Q: The target is a bacterial type II toxin-antitoxin system MqsA family antitoxin.

Target sequence: MKCVICKHGETKPGLVTVTLERDECIIIIKKFPAEVCDNCGEYYLSDSITEQVLERAEIAVNNGAEVEIIRYAA

Starting minibinder: SEALKRARALMDAMIEEARTKDMSVKELHALHREFQTSALVIGSDEKIRMRANGASEGAIKRMFRSIYEILVAFQEELADIPPS

Predicted structure:
Amino acid sequence: MKCVICKHGETKPGLVTVTLERDECIIIIKKFPAEVCDNCGEYYLSDSITEQVLERAEIAVNNGAEVEIIRYAA
Amino acid sequence: SEALKRARALMDAMIEEARTKDMSVKELHALHREFQTSALVIGSDEKIRMRANGASEGAIKRMFRSIYEILVAFQEELADIPPS
Repeated sequence: MKCVICKHGETKPGLVTVTLERDECIIIIKKFPAEVCDNCGEYYLSDSITEQVLERAEIAVNNGAEVEIIRYAA
Repeated sequence: SEALKRARALMDAMIEEARTKDMSVKELHALHREFQTSALVIGSDEKIRMRANGASEGAIKRMFRSIYEILVAFQEELADIPPS
């Protein structure tokens, strides 16, 4: 799709690092699949892949982790 | 639901800020990144709450789809805002 931020690039498949802060837990998701603008680097998340990642992150929160680093593609 | 109200209220506030200020591309980038991750956190917190209350997986999926639709609406609003 055309990037809505820079209005010049096209989004392409890529891998990004997403950081979520949930209460007192910081979750860092590396190698997360997203659509990435080839001009400015802005990323756009999909509905279905995001759901899968949040399943893994929920386990870390339930175990009482303060910081958790997850590789999505590993 | 309360999560969808929170997500829409956050969208409305952030879009209002973007429309009333002269935001650069960098500032709009930060705004979109902030909303995108906030929407994920709102959905994640609601999922935990819904499961604790015995909600079905179908209901949870519909909630996430609704959050995602708000994210898309946010992106459509940003598309109409030129950077300064």

The structures and binding effects described here are plausible, but they are computed, not measured.

What does L40K+I81N do to the binder?

A: Predicted affinity is far lower. Binder Leu40, in helix 2, sits among target Leu20, Leu45, Thr50 and Leu54, while loop residue Ile81 hydrogen-bonds through its backbone to target Lys7. The variant has no reliable modelled pose. Burying a lysine's charge among leucines is the likelier problem, since asparagine could still offer the backbone bond.

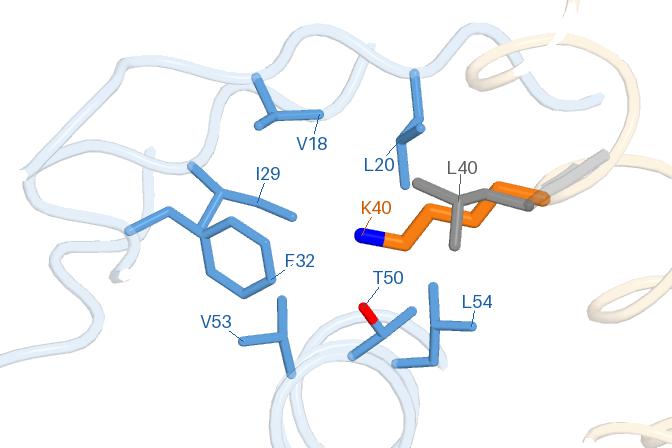
L40K overlaid on the earlier pose near target Leu20, Thr50 and Leu54, with the old side chain gray, the new one orange and target residues blue. These views use one predicted model apiece and draw its polar contacts as dashes; the discussion ignores those that don't recur across predictions.

Q: What about S44V+Y68V?

A: It is predicted to bind worse. Binder Val44 touches target Leu54 and Ala57 but cannot make serine's hydrogen bond to Arg22. In binder helix 3, Tyr68 lies against target Ser46 and Asp47, whereas the smaller valine reaches only Asp47. Either loss could contribute.

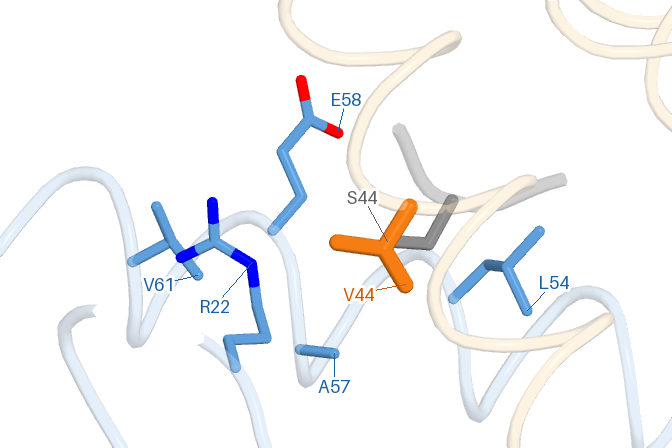
S44V beside target Arg22, Leu54 and Ala57.

Q: How does K47Y+L78D fare?

A: Predicted binding is reduced. Binder Lys47 forms salt bridges with target Glu55 and Glu58; tyrosine rests against both without balancing their charge. Binder Leu78 only grazes the target, and its replacement puts an acid against the target's nonpolar Ile5.

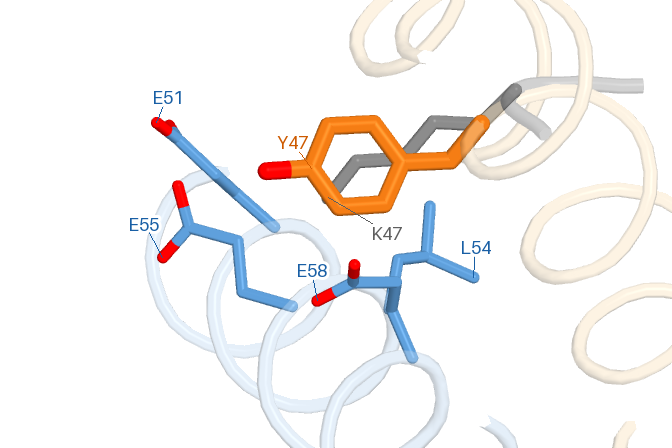
K47Y with target Glu55 and Glu58.

Q: And H29E+T37I+L40S+P83D?

A: These are predicted to destabilize the complex greatly, leaving no trustworthy pose. Binder His29 hydrogen-bonds to target Glu42, which a glutamate would probably repel, and serine seems too small and polar to replace Leu40. Binder Thr37 and Pro83 have little contact to lose.

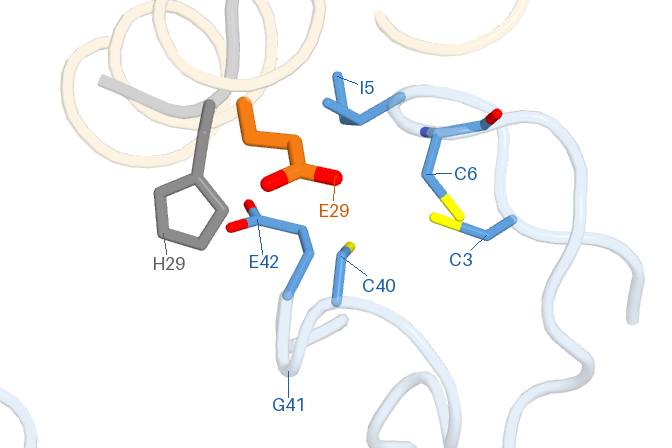
H29E overlaid on the earlier pose near target Ile5, Cys40 and Glu42.

Q: What happens with Q36E+L40Y+Q75L+L78M?

A: The variant is predicted to bind far worse, and its placement is uncertain. Binder Gln36 hydrogen-bonds to the backbone of target Tyr43 and Leu45, and glutamate lacks its donor group. Tyrosine may be too bulky for the space binder Leu40 fills. The effects of changing binder Gln75, against target Tyr44, and the marginal Leu78 cannot be separated out.

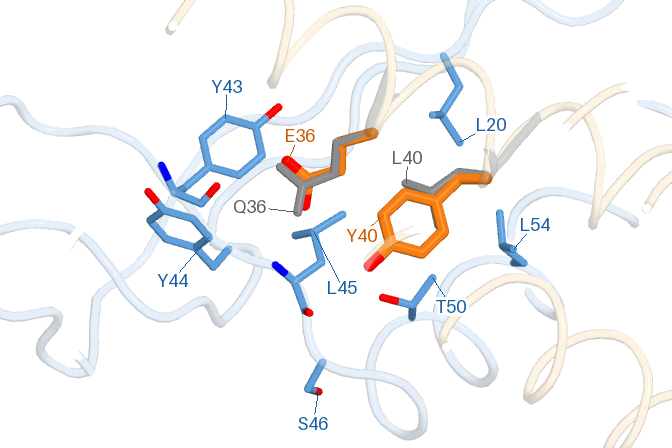
L40Y and Q36E overlaid on the earlier pose near target Leu20, Tyr43 and Leu45.

Q: What does R33V+F64I give?

A: Predicted affinity is higher, so this becomes the working design. Binder position 33 hardly meets the target with either side chain, and Ile64 in helix 3 touches target Glu51 and Leu54 just as phenylalanine does. Those contacts do not explain the gain. A shift in fit might, since binder Thr37, Leu40 and Ile48 now reach target Leu20, Val53 and Val61, respectively, though some other contacts lapse.

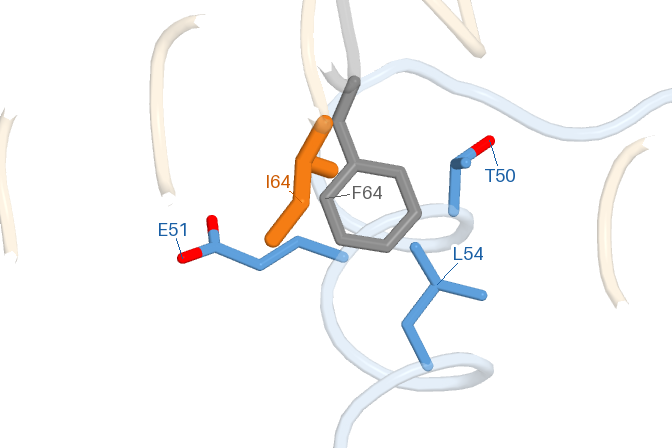
F64I next to target Thr50, Glu51 and Leu54.

Q: How about H32R+V33I+K47L+Y68A on that design?

A: The set is predicted to impair binding severely, and no dependable pose emerges. Binder His32 nestles among target Ile5, Glu42 and Tyr44, hydrogen-bonding to Glu42, and the longer arginine may not fit. Leucine cannot keep binder Lys47's salt bridge to target Glu58, and alanine removes the ring covering target Ser46, Asp47 and Thr50. V33I alters only a glancing contact.

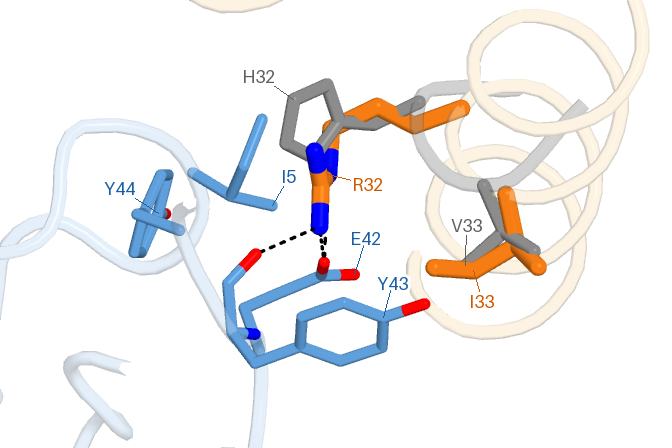
H32R and V33I near target Ile5, Glu42, Tyr43 and Tyr44.

Q: And H29R+T37W+R51Y+Q75W?

A: Predicted affinity is lower. Binder Arg29 gains a salt bridge to target Glu42, and Trp75 extends from target Tyr44 to Val4 and Leu45. However, binder Tyr51 gives up arginine's salt bridge to target Glu58. Binder Trp37 stays on target Leu20 while its neighbour Leu40 loses that contact, which suggests crowding.

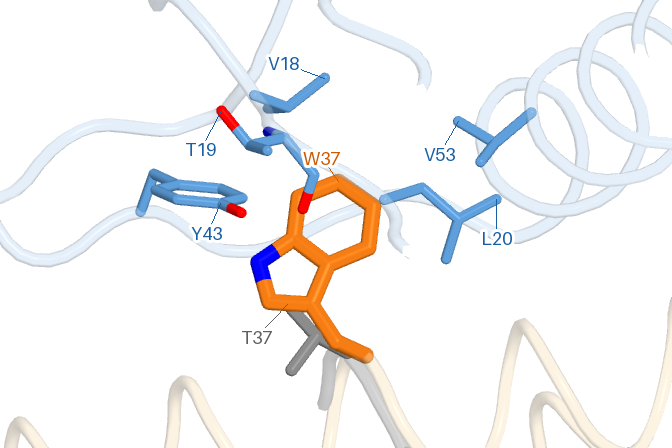
T37W beside target Val18, Leu20 and Tyr43.

Q: What comes of L40W+Y68S?

A: Predicted binding is sharply reduced, and the binder cannot be placed reliably. Tryptophan probably overfills the site formed by target Leu20, Leu45, Val53 and Leu54, while serine would cover much less surface than binder Tyr68.

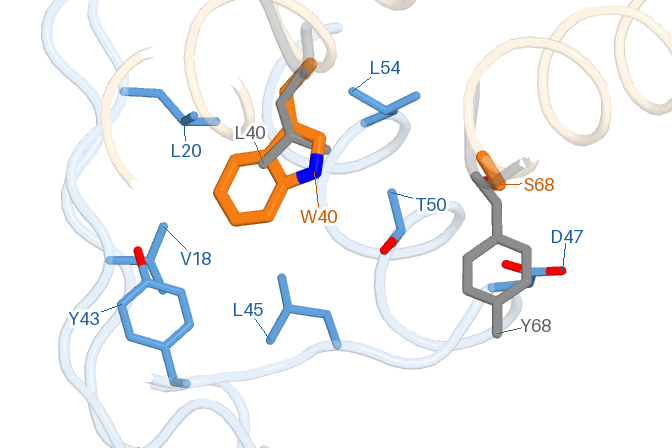
L40W and Y68S with target Leu20, Leu45, Asp47 and Leu54.

Q: How does R51K+Y68H compare?

A: It is predicted to bind worse. Binder Lys51 retains the salt bridge to target Glu58, and His68 keeps tyrosine's partners while adding a hydrogen bond to target Thr50. The contacts offer no clear reason for the decline.

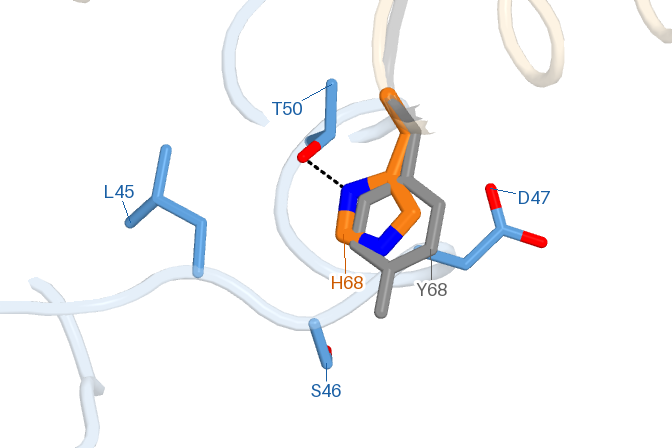
Y68H against target Ser46, Asp47 and Thr50.

Q: What about G43A+K47V?

A: The pair is predicted to destabilize the complex. Binder Ala43 meets target Leu54, which glycine only skims, but binder Leu40 loses its contact there. The short, neutral Val47 also forfeits the salt bridge to target Glu58, a plausible cost along this acidic helix.

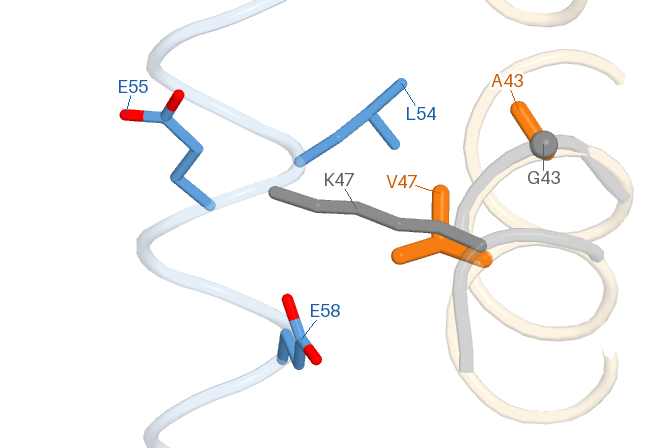
K47V and G43A near target Leu54, Glu55 and Glu58.

Q: And I64K+Q75E?

A: Predicted affinity is much lower. Binder Lys64 forms a salt bridge with target Glu51, but binder Lys61 loses its own bridge to that residue. The new charge also lies against target Leu54, which may prefer a nonpolar neighbour. Binder Glu75 stays on target Tyr44, as glutamine does.

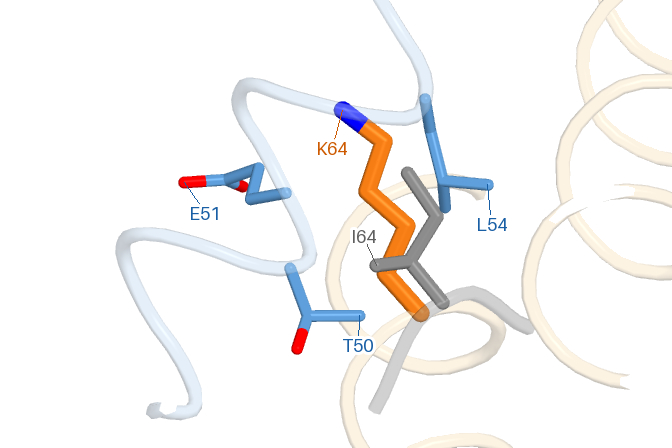
I64K beside target Thr50, Glu51 and Leu54.

Q: What does I48L+Y68E do?

A: It is predicted to impair binding greatly, with no credible pose to inspect. Glutamate in place of binder Tyr68 would face target Asp47, probably exchanging ring packing for repulsion. Binder Ile48 touches target Glu58 and Val61, and leucine's different branching could matter too.

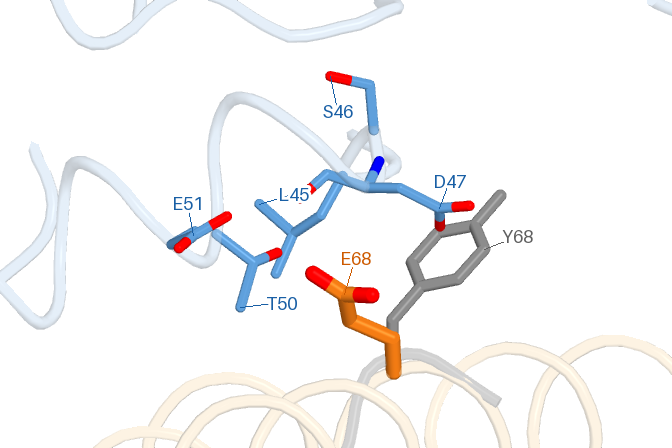
Y68E with target Ser46, Asp47, Thr50 and Glu51.

Q: How does R51E+I81Y turn out?

A: Predicted binding is reduced. Binder Arg51's salt bridge with target Glu58 gives way to two negative charges close together, the likely cause. In the binder's loop, Tyr81 preserves the hydrogen bond to target Lys7, which is made by the binder's backbone.

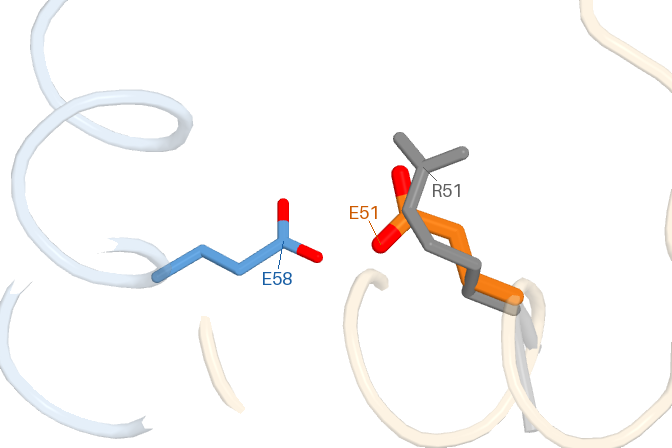
R51E facing target Glu58.

Q: What about V25Y+S44L+I64M+Q75E?

A: This combination is predicted to stabilize the complex and becomes the working design. Binder Leu44 trades serine's hydrogen bond to target Arg22 for packing against Arg22, Ala57 and Glu58; even charged side chains have carbon stretches that a leucine can cover. Binder Tyr25 adds target Ile5 to its Cys6 contact, while binder Met64 and Glu75 keep their predecessors' partners. Broader packing may explain the gain, but no mutation is isolated. Q75E also appears alongside I64K, so its presence here casts further suspicion on that lysine.

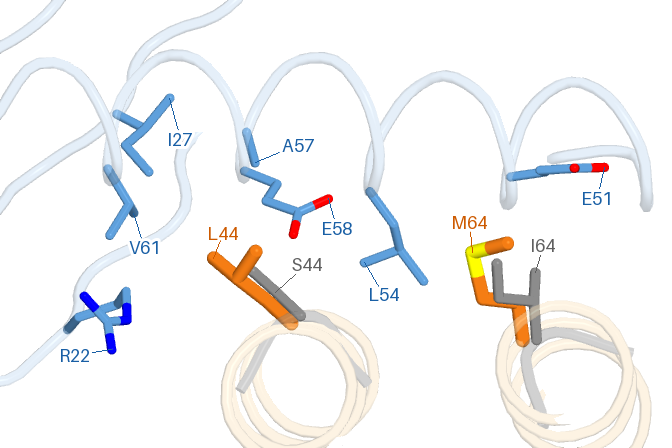
S44L and I64M among target Arg22, Glu51, Leu54, Ala57 and Glu58.

Q: And H29N+G43Y?

A: The variant is predicted to bind far worse. Binder Asn29 still hydrogen-bonds to target Glu42 but lacks histidine's packing against it. Binder Tyr43 puts a large ring on target Leu54 where there was no side chain. That may nudge helix 2 aside, since binder Gln36 and Leu44 lose packing with target Tyr43 and Arg22, respectively.

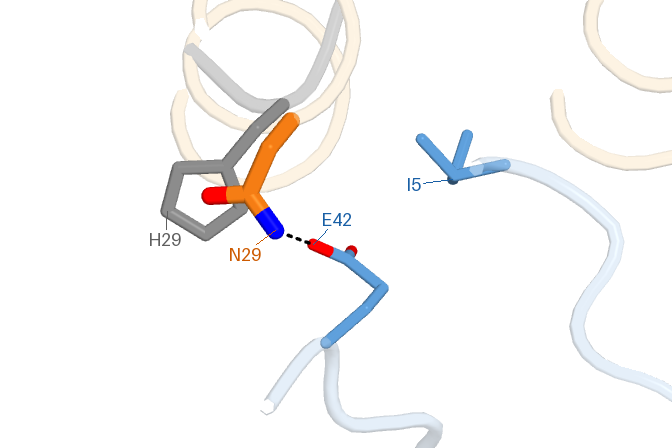
H29N near target Ile5 and Glu42.

Q: What is the result of V33R+L78M?

A: Predicted binding is improved, and both mutations join the working design. Unlike valine, the restored binder Arg33 forms a salt bridge with target Glu42 and lies against Tyr43. It scarcely reaches them in the starting design, so its role seems to depend on its surroundings. Binder Met78 keeps leucine's contact with target Ile5 and adds a hydrogen bond from its backbone to target Lys7. Either mutation could carry the gain.

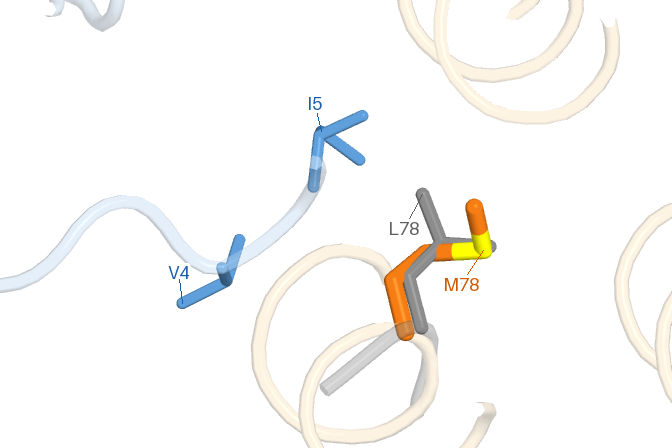
L78M beside target Val4 and Ile5.

Q: How about M78D+A79W?

A: Predicted affinity is lower. Binder Asp78 makes no lasting contact, losing methionine's hold on target Ile5 and Lys7. Binder Trp79 bonds to target Lys7 through its backbone, but alanine's packing against target Val4 disappears, as does binder Ile81's bond to Lys7. The lost nonpolar contacts probably matter on this target loop.

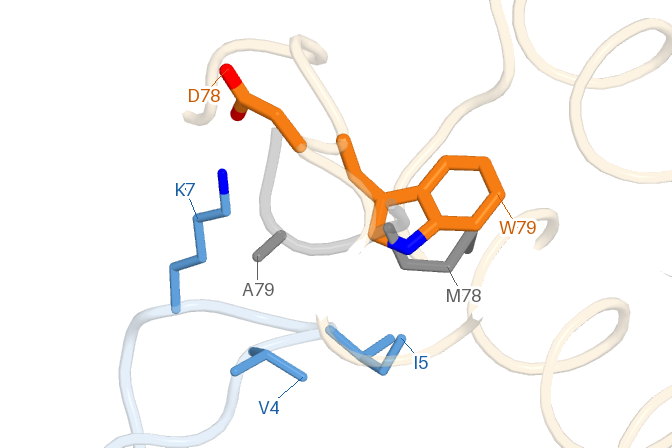
A79W and M78D near target Val4, Ile5 and Lys7, with the old binder overlaid on the new pose.

Q: What does Y25V+H29R do?

A: It is predicted to improve binding and becomes the working design. Binder Val25 touches target Cys6, as tyrosine does. Where binder His29 engages only target Glu42, arginine makes a salt bridge to it, reaches Ile5 and hydrogen-bonds to the backbone of Cys40 and Gly41. Its length and multiple donors suggest that it drives the gain. The earlier variant containing H29R may have been held back by its other mutations.

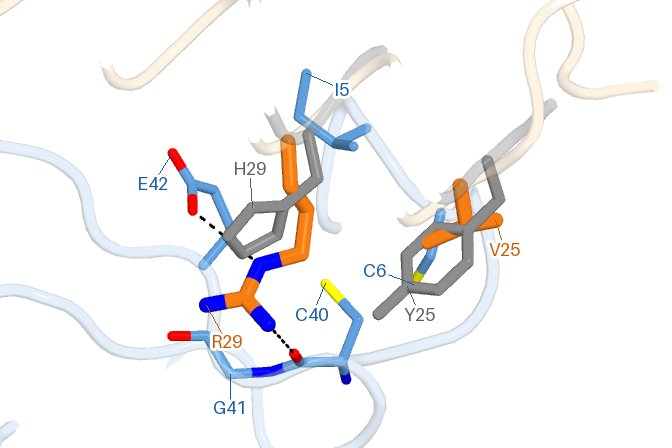
H29R and Y25V with target Ile5, Cys6, Cys40, Gly41 and Glu42.

Q: Which design is best overall?

A: The current working design, which is predicted to bind far better than the start and has a confidently modelled interface. Its net mutations are H29R+S44L+F64M+Q75E+L78M, since binder positions 25 and 33 have returned to their starting residues.

Final sequence: SEALKRARALMDAMIEEARTKDMSVKELRALHREFQTSALVIGLDEKIRMRANGASEGAIKRMMRSIYEILVAFEEEMADIPPS

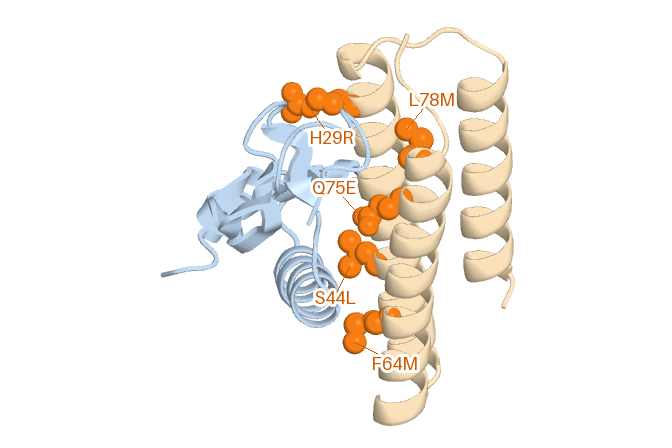
The whole final complex, with the target pale blue, the binder pale orange and side chains that differ from the start as orange spheres.

Q: What does this target want from a binder?

A: The predictions favor a nonpolar centre of moderate bulk: binder Leu40 against target Leu20 and Val53, Leu44 against target Arg22 and Ala57, and methionine or isoleucine at binder position 64 beside target Leu54. Binder Tyr68 covers target Ser46, Asp47 and Thr50, while binder Val25, Met78 and Ala79 hold the target loop from Val4 to Lys7.

Around that centre, they favor complementary charge. Binder Arg29, His32 and Arg33 converge on target Glu42, and binder Lys47 and Arg51 on target Glu58. Binder Lys61, Arg65 and Asp45 pair with target Glu51, Asp47 and Arg22, respectively, although no variant tests those three.

On the binder, the predictions argue against charged, small polar or aromatic residues at 40, lysine at 64, acids at 29, 51 or 78, enlarging Gly43, and giving up Lys47 or Tyr68. Because every variant combines mutations, each of these preferences is an inference.